Designing a minibinder against a MarR family regulator

How does a small protein hold on to a surface that is both greasy and positively charged? That is the problem posed by this site on a MarR family transcriptional regulator from Oceanispirochaeta. One target helix displays a run of aromatic rings and histidines, with arginines and a lysine alongside, so a partner has to cover the rings while accommodating the charges. Every structure we discuss, and every gain, loss or tie, is computed rather than measured.

The target sequence is: MQHYLIPHYFYRFHYLLMRDFKPACAEEYKLNRTQGKTLMVLRCKGSRTMSELVCDLNIEKGSMTTVVDHLISRKLALRKRDQKDRRRVIIDLTASGRALAEALVNEKNNHILKKLDQLGEERKESVNDFLTILRESIDIWETHSES

The starting binder, 94 residues long, is: QRKYDPTEDEIDEGKDALQFYLAFNGLNVRLADLGPPVKEAERKLLRAEHEKTEETRAEAEEAAQAVAARAGDPKTSAALLSALLDLIEFQFER

Predicted starting complex, target first:
């Protein structure tokens, strides 16, 4: 009954996939792991409130504030008010922050491809088949949820 | 003999993986809200996986109990402990 182990396999898969991710551009800019993850989240999800970032990064609010203040001091991020709701303060990337975040995302994607290459071509094809199944499952379950 | 000592980066990535694992198990629990026991529990989980000894397994199980005790209600505490113990058992299977 291996299907009940889906969460366990994703736990180990994620950890082993990412534990050795050491992007060269993070080292060049002397970013710690959380600072780099924050830039990538902002690039991938767009502008975020502090509360949203706290959830995204799964760290304490005080720690998230420290990270954001460091990124702002390095001119990689900025605070601004949400145009749709002026009471909301959002964190967004500067032009320099976006360029660095894109470099980090590219290095992350290349790292993942390198790790998958270690599996061999047959297993890589199996991973692609699995991603298709995941996509189809999402479509099916969203249809049932909407009906 | 000295136990495997995971790096801060390894512990951080392990915590991210653990947060995903809890979400997959349907647990609405933020590890950041459970305080200092979480970092130590992740360290012990990584040691147990690396060393695969009865001693490191027992330490991971004890750390899981410490994390579960941080949950605010008995139902959440029991579910969290069950998920963590199940993860430890999985890590010892080969």
């Amino acid at each position: 009954m291996q299907h009940y182990l889906i969460p366990h396999y994703f736990y180990r898969f994620h950890y082993l996939l990412m534990r050795d991710f050491k992007p060269a551009c993070a080292e060049e800019y002397k970013l710690n792991r959380t600072q780099g993850k924050t830039l990538m989240v902002l690039r991938c999800k767009g502008s975020r409130t502090m509360s949203e970032l706290v959830c995204d990064l799964n760290i304490e609010k005080g720690s998230m504030t420290t990270v954001v203040d460091h990124l702002i001091s390095r001119k990689l991020a900025l605070r601004k008010r949400d145009q749709k709701d002026r009471r909301r303060v959002i964190i967004d990337l500067t032009a320099s922050g976006r360029a660095l975040a894109e470099a980090l995302v590219n290095e992350k994607n290349n790292h993942i491809l390198k790790k998958l290459d270690q599996l061999g071509e047959e297993r890589k094809e199996s991973v692609n088949d699995f991603l298709t199944i995941l996509r189809e499952s999402i479509d099916i379950w969203e249809t049932h949820s909407e009906s | 003999q000295r136990k495997y000592d995971p790096t801060e980066d390894e512990i951080d990535e392990g915590k991210d993986a653990l947060q995903f694992y809890l979400a997959f198990n349907g647990l609405n629990v933020r590890l950041a809200d459970l305080g200092p026991p979480v970092k130590e529990a992740e360290r012990k989980l990584l040691r147990a996986e690396h060393e695969k000894t009865e001693e490191t397994r027992a330490e991971a199980e004890e750390a899981a109990q410490a994390v579960a005790a941080r949950a605010g209600d008995p139902k959440t505490s029991a579910a969290l402990l069950s998920a963590l113990l199940d993860l430890i058992e999985f890590q010892f299977e080969r």

The binder's first helix supplies most of the interface, helped by its second and fourth. Each design is made from, and compared with, the best so far, which we call the parent sequence.

We begin with the binder changes L18A, L46M and L87A. The three leucines rest against target rings: L18 on Y11, L46 on Y15, and L87 on H8 and Y11. This design ranks far worse, and no reliable complex emerges. Two alanines probably leave target Y11 poorly covered, though the methionine may share the blame.

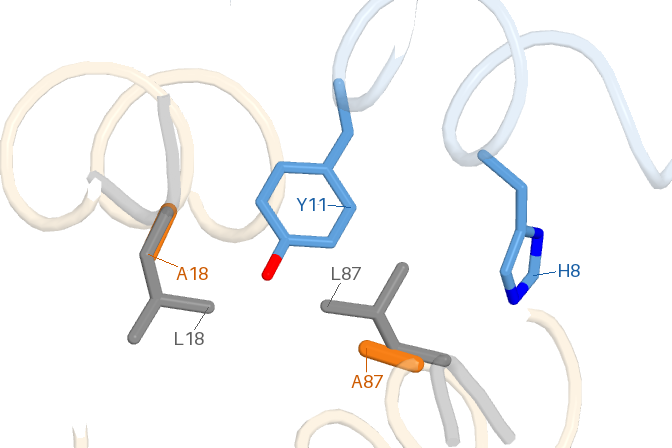
Binder changes L87A and L18A near target H8 and Y11, with old side chains in gray, new ones in orange and target residues in blue. Only one of the repeated predictions is pictured each time, with dashes for its possible hydrogen bonds; the discussion ignores those that don't recur across predictions.

Next come E13Q, F20R, F24V and L45F. Binder E13 forms salt bridges with target R33 and K37, hydrogen-bonds to H14, and lies against Y15, M18 and R19. Binder F24 covers target P7 and F10, L45 grazes target Y11, and F20 has no consistent partner. The result is far inferior by the score. Without a dependable structure, we cannot separate the lost charge pairs from the altered packing.

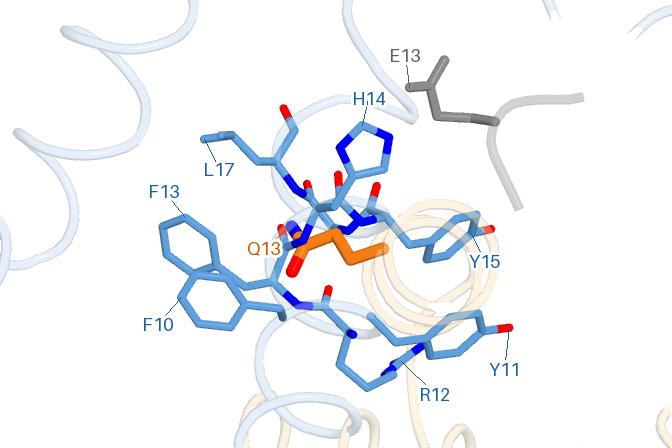
E13Q, overlaid on the earlier design's pose, beside the target stretch from F10 to L17.

Now take E13D, A17F and F90S. Besides the E13 network, these involve binder A17, which sits against target Y11 and H14, and binder F90, against target L5, H8 and Y9. They are predicted to impair binding greatly, and the binder's placement becomes uncertain. Crowding at position 17 and a missing ring at 90 are both plausible costs.

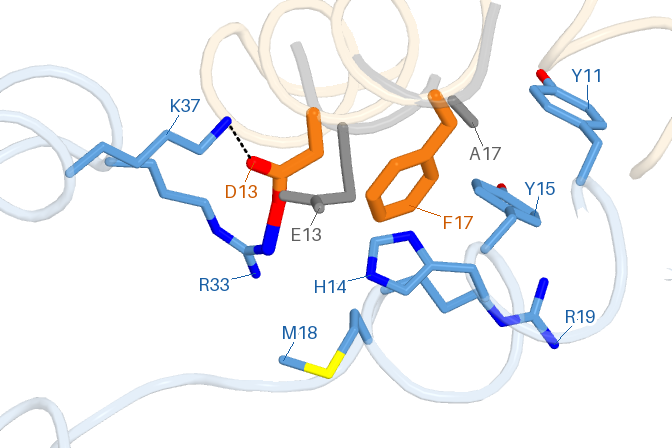
E13D and A17F among target Y11, H14, Y15, R33 and K37.

What about E13D alone, at the glutamate that reaches target H14, R33 and K37? It ranks far worse, with no trustworthy pose, so this change could by itself account for the previous result. Aspartate keeps the charge but is one carbon shorter, which suggests that charge is not enough and fit matters.

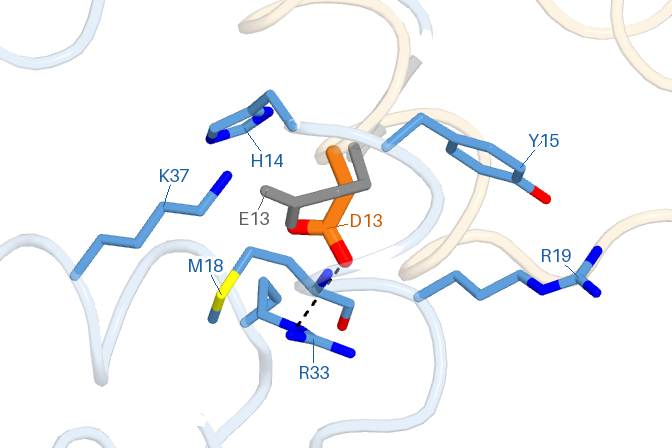
E13D with target H14, Y15, M18, R19, R33 and K37.

The next design combines D16E, Y21S and L87V. Binder D16 pairs with target K37, Y21 lies across target P7, H8 and Y11 with a hydrogen bond to H8, and L87 meets the same two rings. By the score it is far inferior, and its binding mode is unresolved. Shrinking two side chains may hollow out the packing around target H8 and Y11.

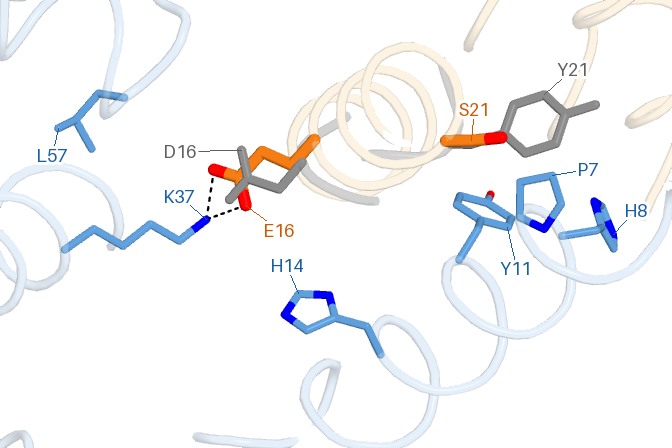
Y21S and D16E near target P7, H8, Y11 and K37.

Consider K15H, at a first-helix lysine that only brushes target N58. This ranks better, and it becomes the parent sequence. The histidine hydrogen-bonds to the backbone of N58, plausibly anchoring that target loop, although binder E42 loses its hydrogen bond to target Y11.

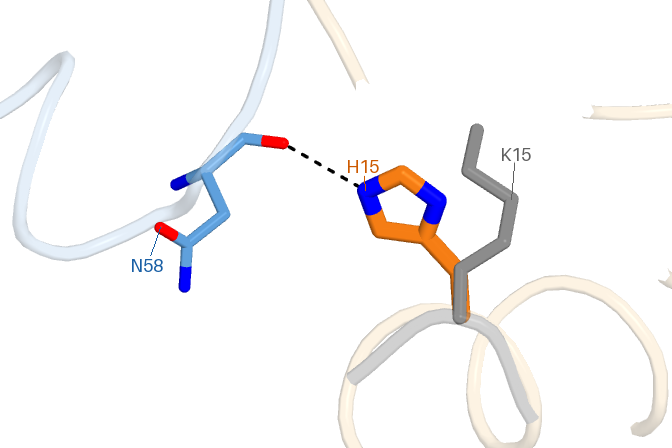
K15H beside target N58.

E89P replaces a fourth-helix glutamate that has no lasting contact with the target. The prediction is that binding is greatly impaired, and no convincing complex forms. Proline may disturb the helix carrying binder L87 and F90, but direct contacts offer no explanation.

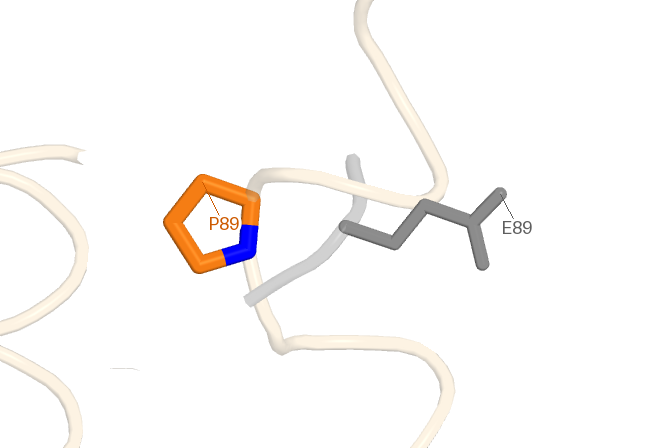
E89P, with no target residue near enough to draw.

Now we have E13V, A17S, F24V and D86E. In the parent sequence, E13 still bridges to target R33 and K37, A17 touches target Y11 and H14, F24 covers target P7 and F10, and D86 scarcely reaches target H8. The design is superior by the score, and all four changes carry forward.

Binder V13 nestles against target Y15, M18, R19 and R33. Binder S17 keeps the Y11 contact and hydrogen-bonds to target H14 and the backbone of Y15. V24 retains its predecessor's partners, E86 has no steady one, and binder D9 slips off target R33. Perhaps nonpolar packing and new hydrogen bonds repay the lost salt bridges, whereas aspartate or glutamine at 13 offered a poorly placed polar group. No single change can take the credit.

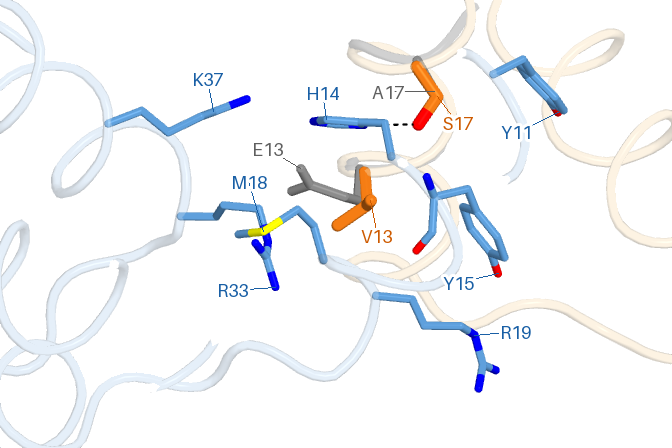
E13V and A17S among target Y11, H14, Y15, M18, R19 and R33.

D12Y, Q19H and Y21H all fall on the first helix. Binder D12 now makes the salt bridges to target R33 and K37, Q19 hydrogen-bonds to target N58, and Y21 covers target P7, H8 and Y11. This combination ranks far worse and cannot be placed reliably. With E13 gone, losing another acid beside that basic patch may be especially costly, though the other changes could matter too.

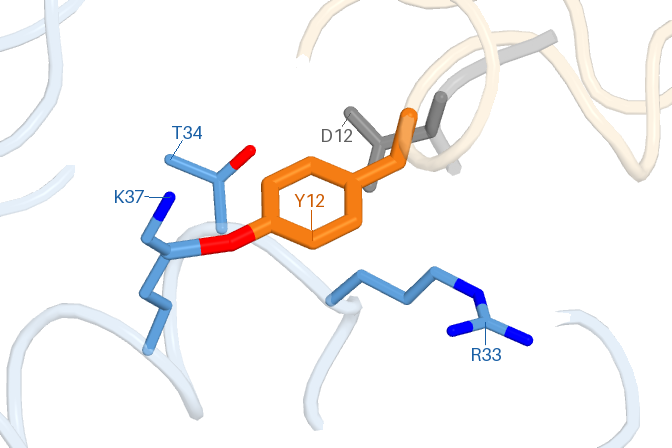
D12Y near target R33, T34 and K37.

A83L enlarges a fourth-helix alanine with no regular target partner. The ranking is essentially unchanged, and the parent sequence stays. Leucine finds no partner either, which probably explains the tie.

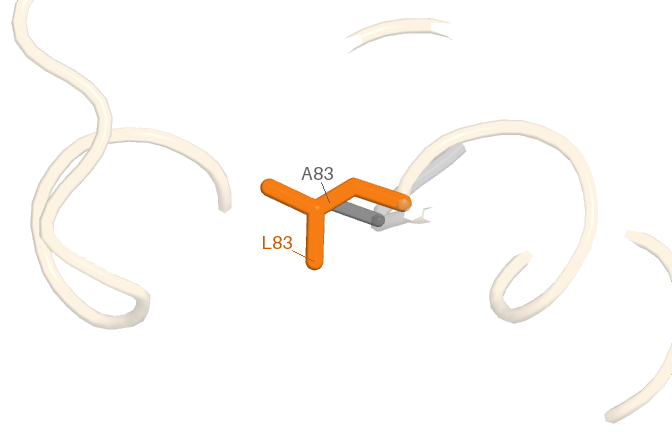
A83L, with no target residue within drawing range.

Then come E10S, A32K and E49N. Binder E10 and E49 pair with target R19 and R12, respectively, while A32, in a loop, touches target N58 and I59. The design is far inferior by the score and yields no credible pose. Removing two acids and adding a lysine likely works against this positively charged surface.

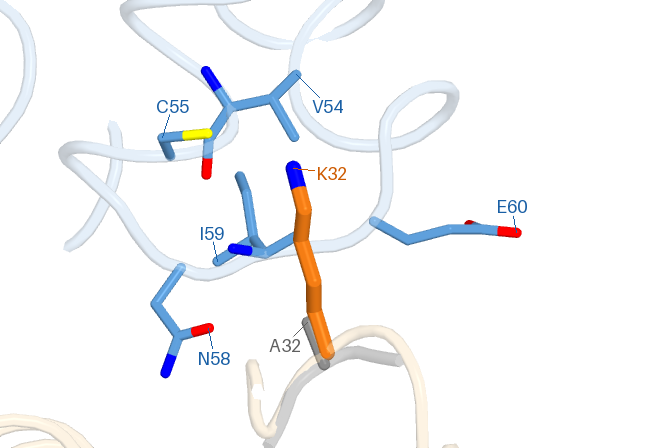
A32K, overlaid on the earlier design's pose, near target V54, C55, N58, I59 and E60.

We turn to F20L, E49D and Q91L. Binder F20 by now touches target F10, E49 pairs with target R12, and Q91 just skims target Y11. Together the changes are predicted to improve binding, giving a new parent sequence. L20 contacts target F10 and H14, D49 preserves the salt bridge, and L91 lies against target Y11 and R12. Binder F90 also reaches R12. The broader nonpolar coverage may outweigh a new repulsion between binder K52 and that arginine.

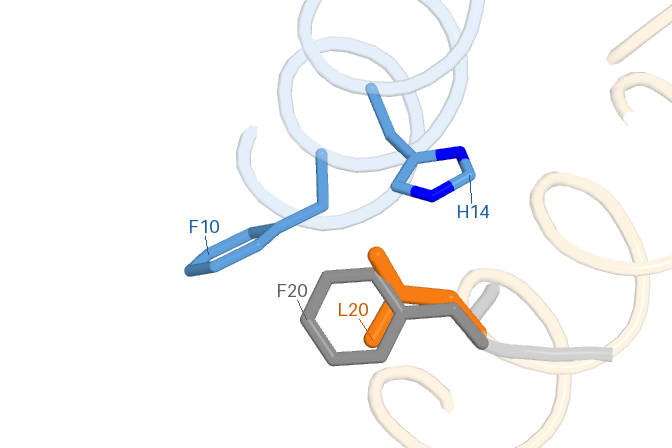
F20L beside target F10 and H14.

G14V adds a side chain where the first helix only grazes target Y11 and Y15. It ranks about level and is not kept. Valine does settle against Y15, but an extra contact evidently need not bring a net gain.

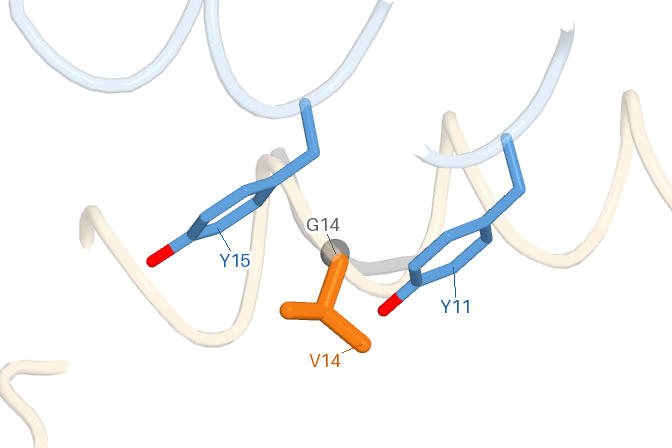
G14V beside target Y11 and Y15.

Now try Q1G, Y21M and F90V. Binder Q1 has no stable contact, Y21 covers target P7, H8 and Y11 and hydrogen-bonds to H8, and F90 meets target H8, Y9 and R12. This ranks worse. Methionine keeps the packing without the hydrogen bond, and valine reaches only target L5 and H8. Binder H15 and Q19 gain hydrogen bonds to target N58, but E10 loses its salt bridge and L91 leaves target Y11. The two lost rings are the likelier cause.

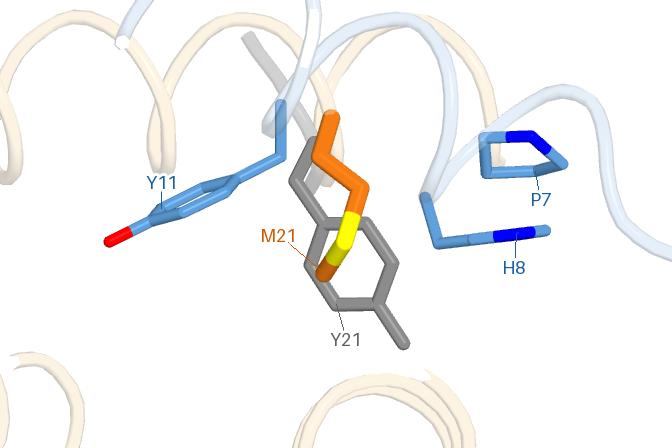
Y21M with target P7, H8 and Y11.

Another design joins Y21M and F90V with E89P, replacing those same rings around target H8 and a glutamate without a steady partner. It is inferior by the score. M21 again lacks the hydrogen bond, V90 touches target H8 and Y9, and binder A83 and E86 pick up contacts with H8. The rings again seem to matter. A complex does form despite the proline, so its earlier damage apparently depends on context.

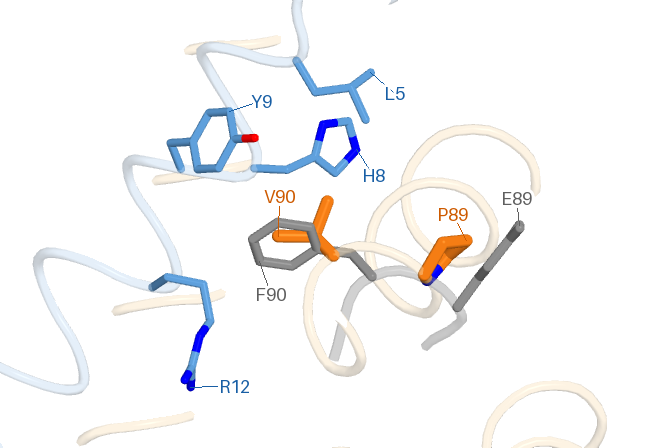
F90V and E89P near target L5, H8, Y9 and R12.

The best design overall carries E13V, K15H, A17S, F20L, F24V, E49D, D86E and Q91L. It ranks far better than the start, and its interface is confidently predicted.

Its sequence is: QRKYDPTEDEIDVGHDSLQLYLAVNGLNVRLADLGPPVKEAERKLLRADHEKTEETRAEAEEAAQAVAARAGDPKTSAALLSALLELIEFLFER

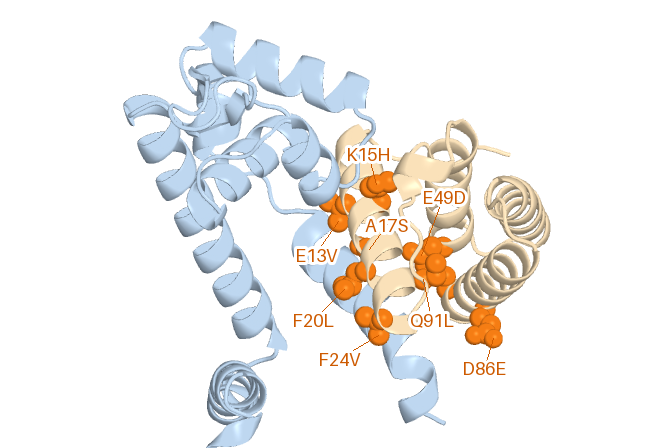
The final complex, with the target pale blue, the binder pale orange and side chains that differ from the start as orange spheres.

So what does this target want? The predictions favor nonpolar cover for its aromatic helix: binder leucines at 18, 20, 46, 87 and 91, valines at 13 and 24, and aromatic rings at 21 and 90. They favor a small hydrogen-bonding serine at 17, alongside V13, and a histidine at 15 that reaches the backbone of target N58. Acids at binder 10, 12, 16 and 49 complement target R19, R33, K37 and R12.

Most of these preferences come from grouped changes and are tentative individually. The predictions argue against aspartate at 13, proline at 89, trimming the side chains around target H8 and Y11, and making the binder more positive where it faces the target's arginines.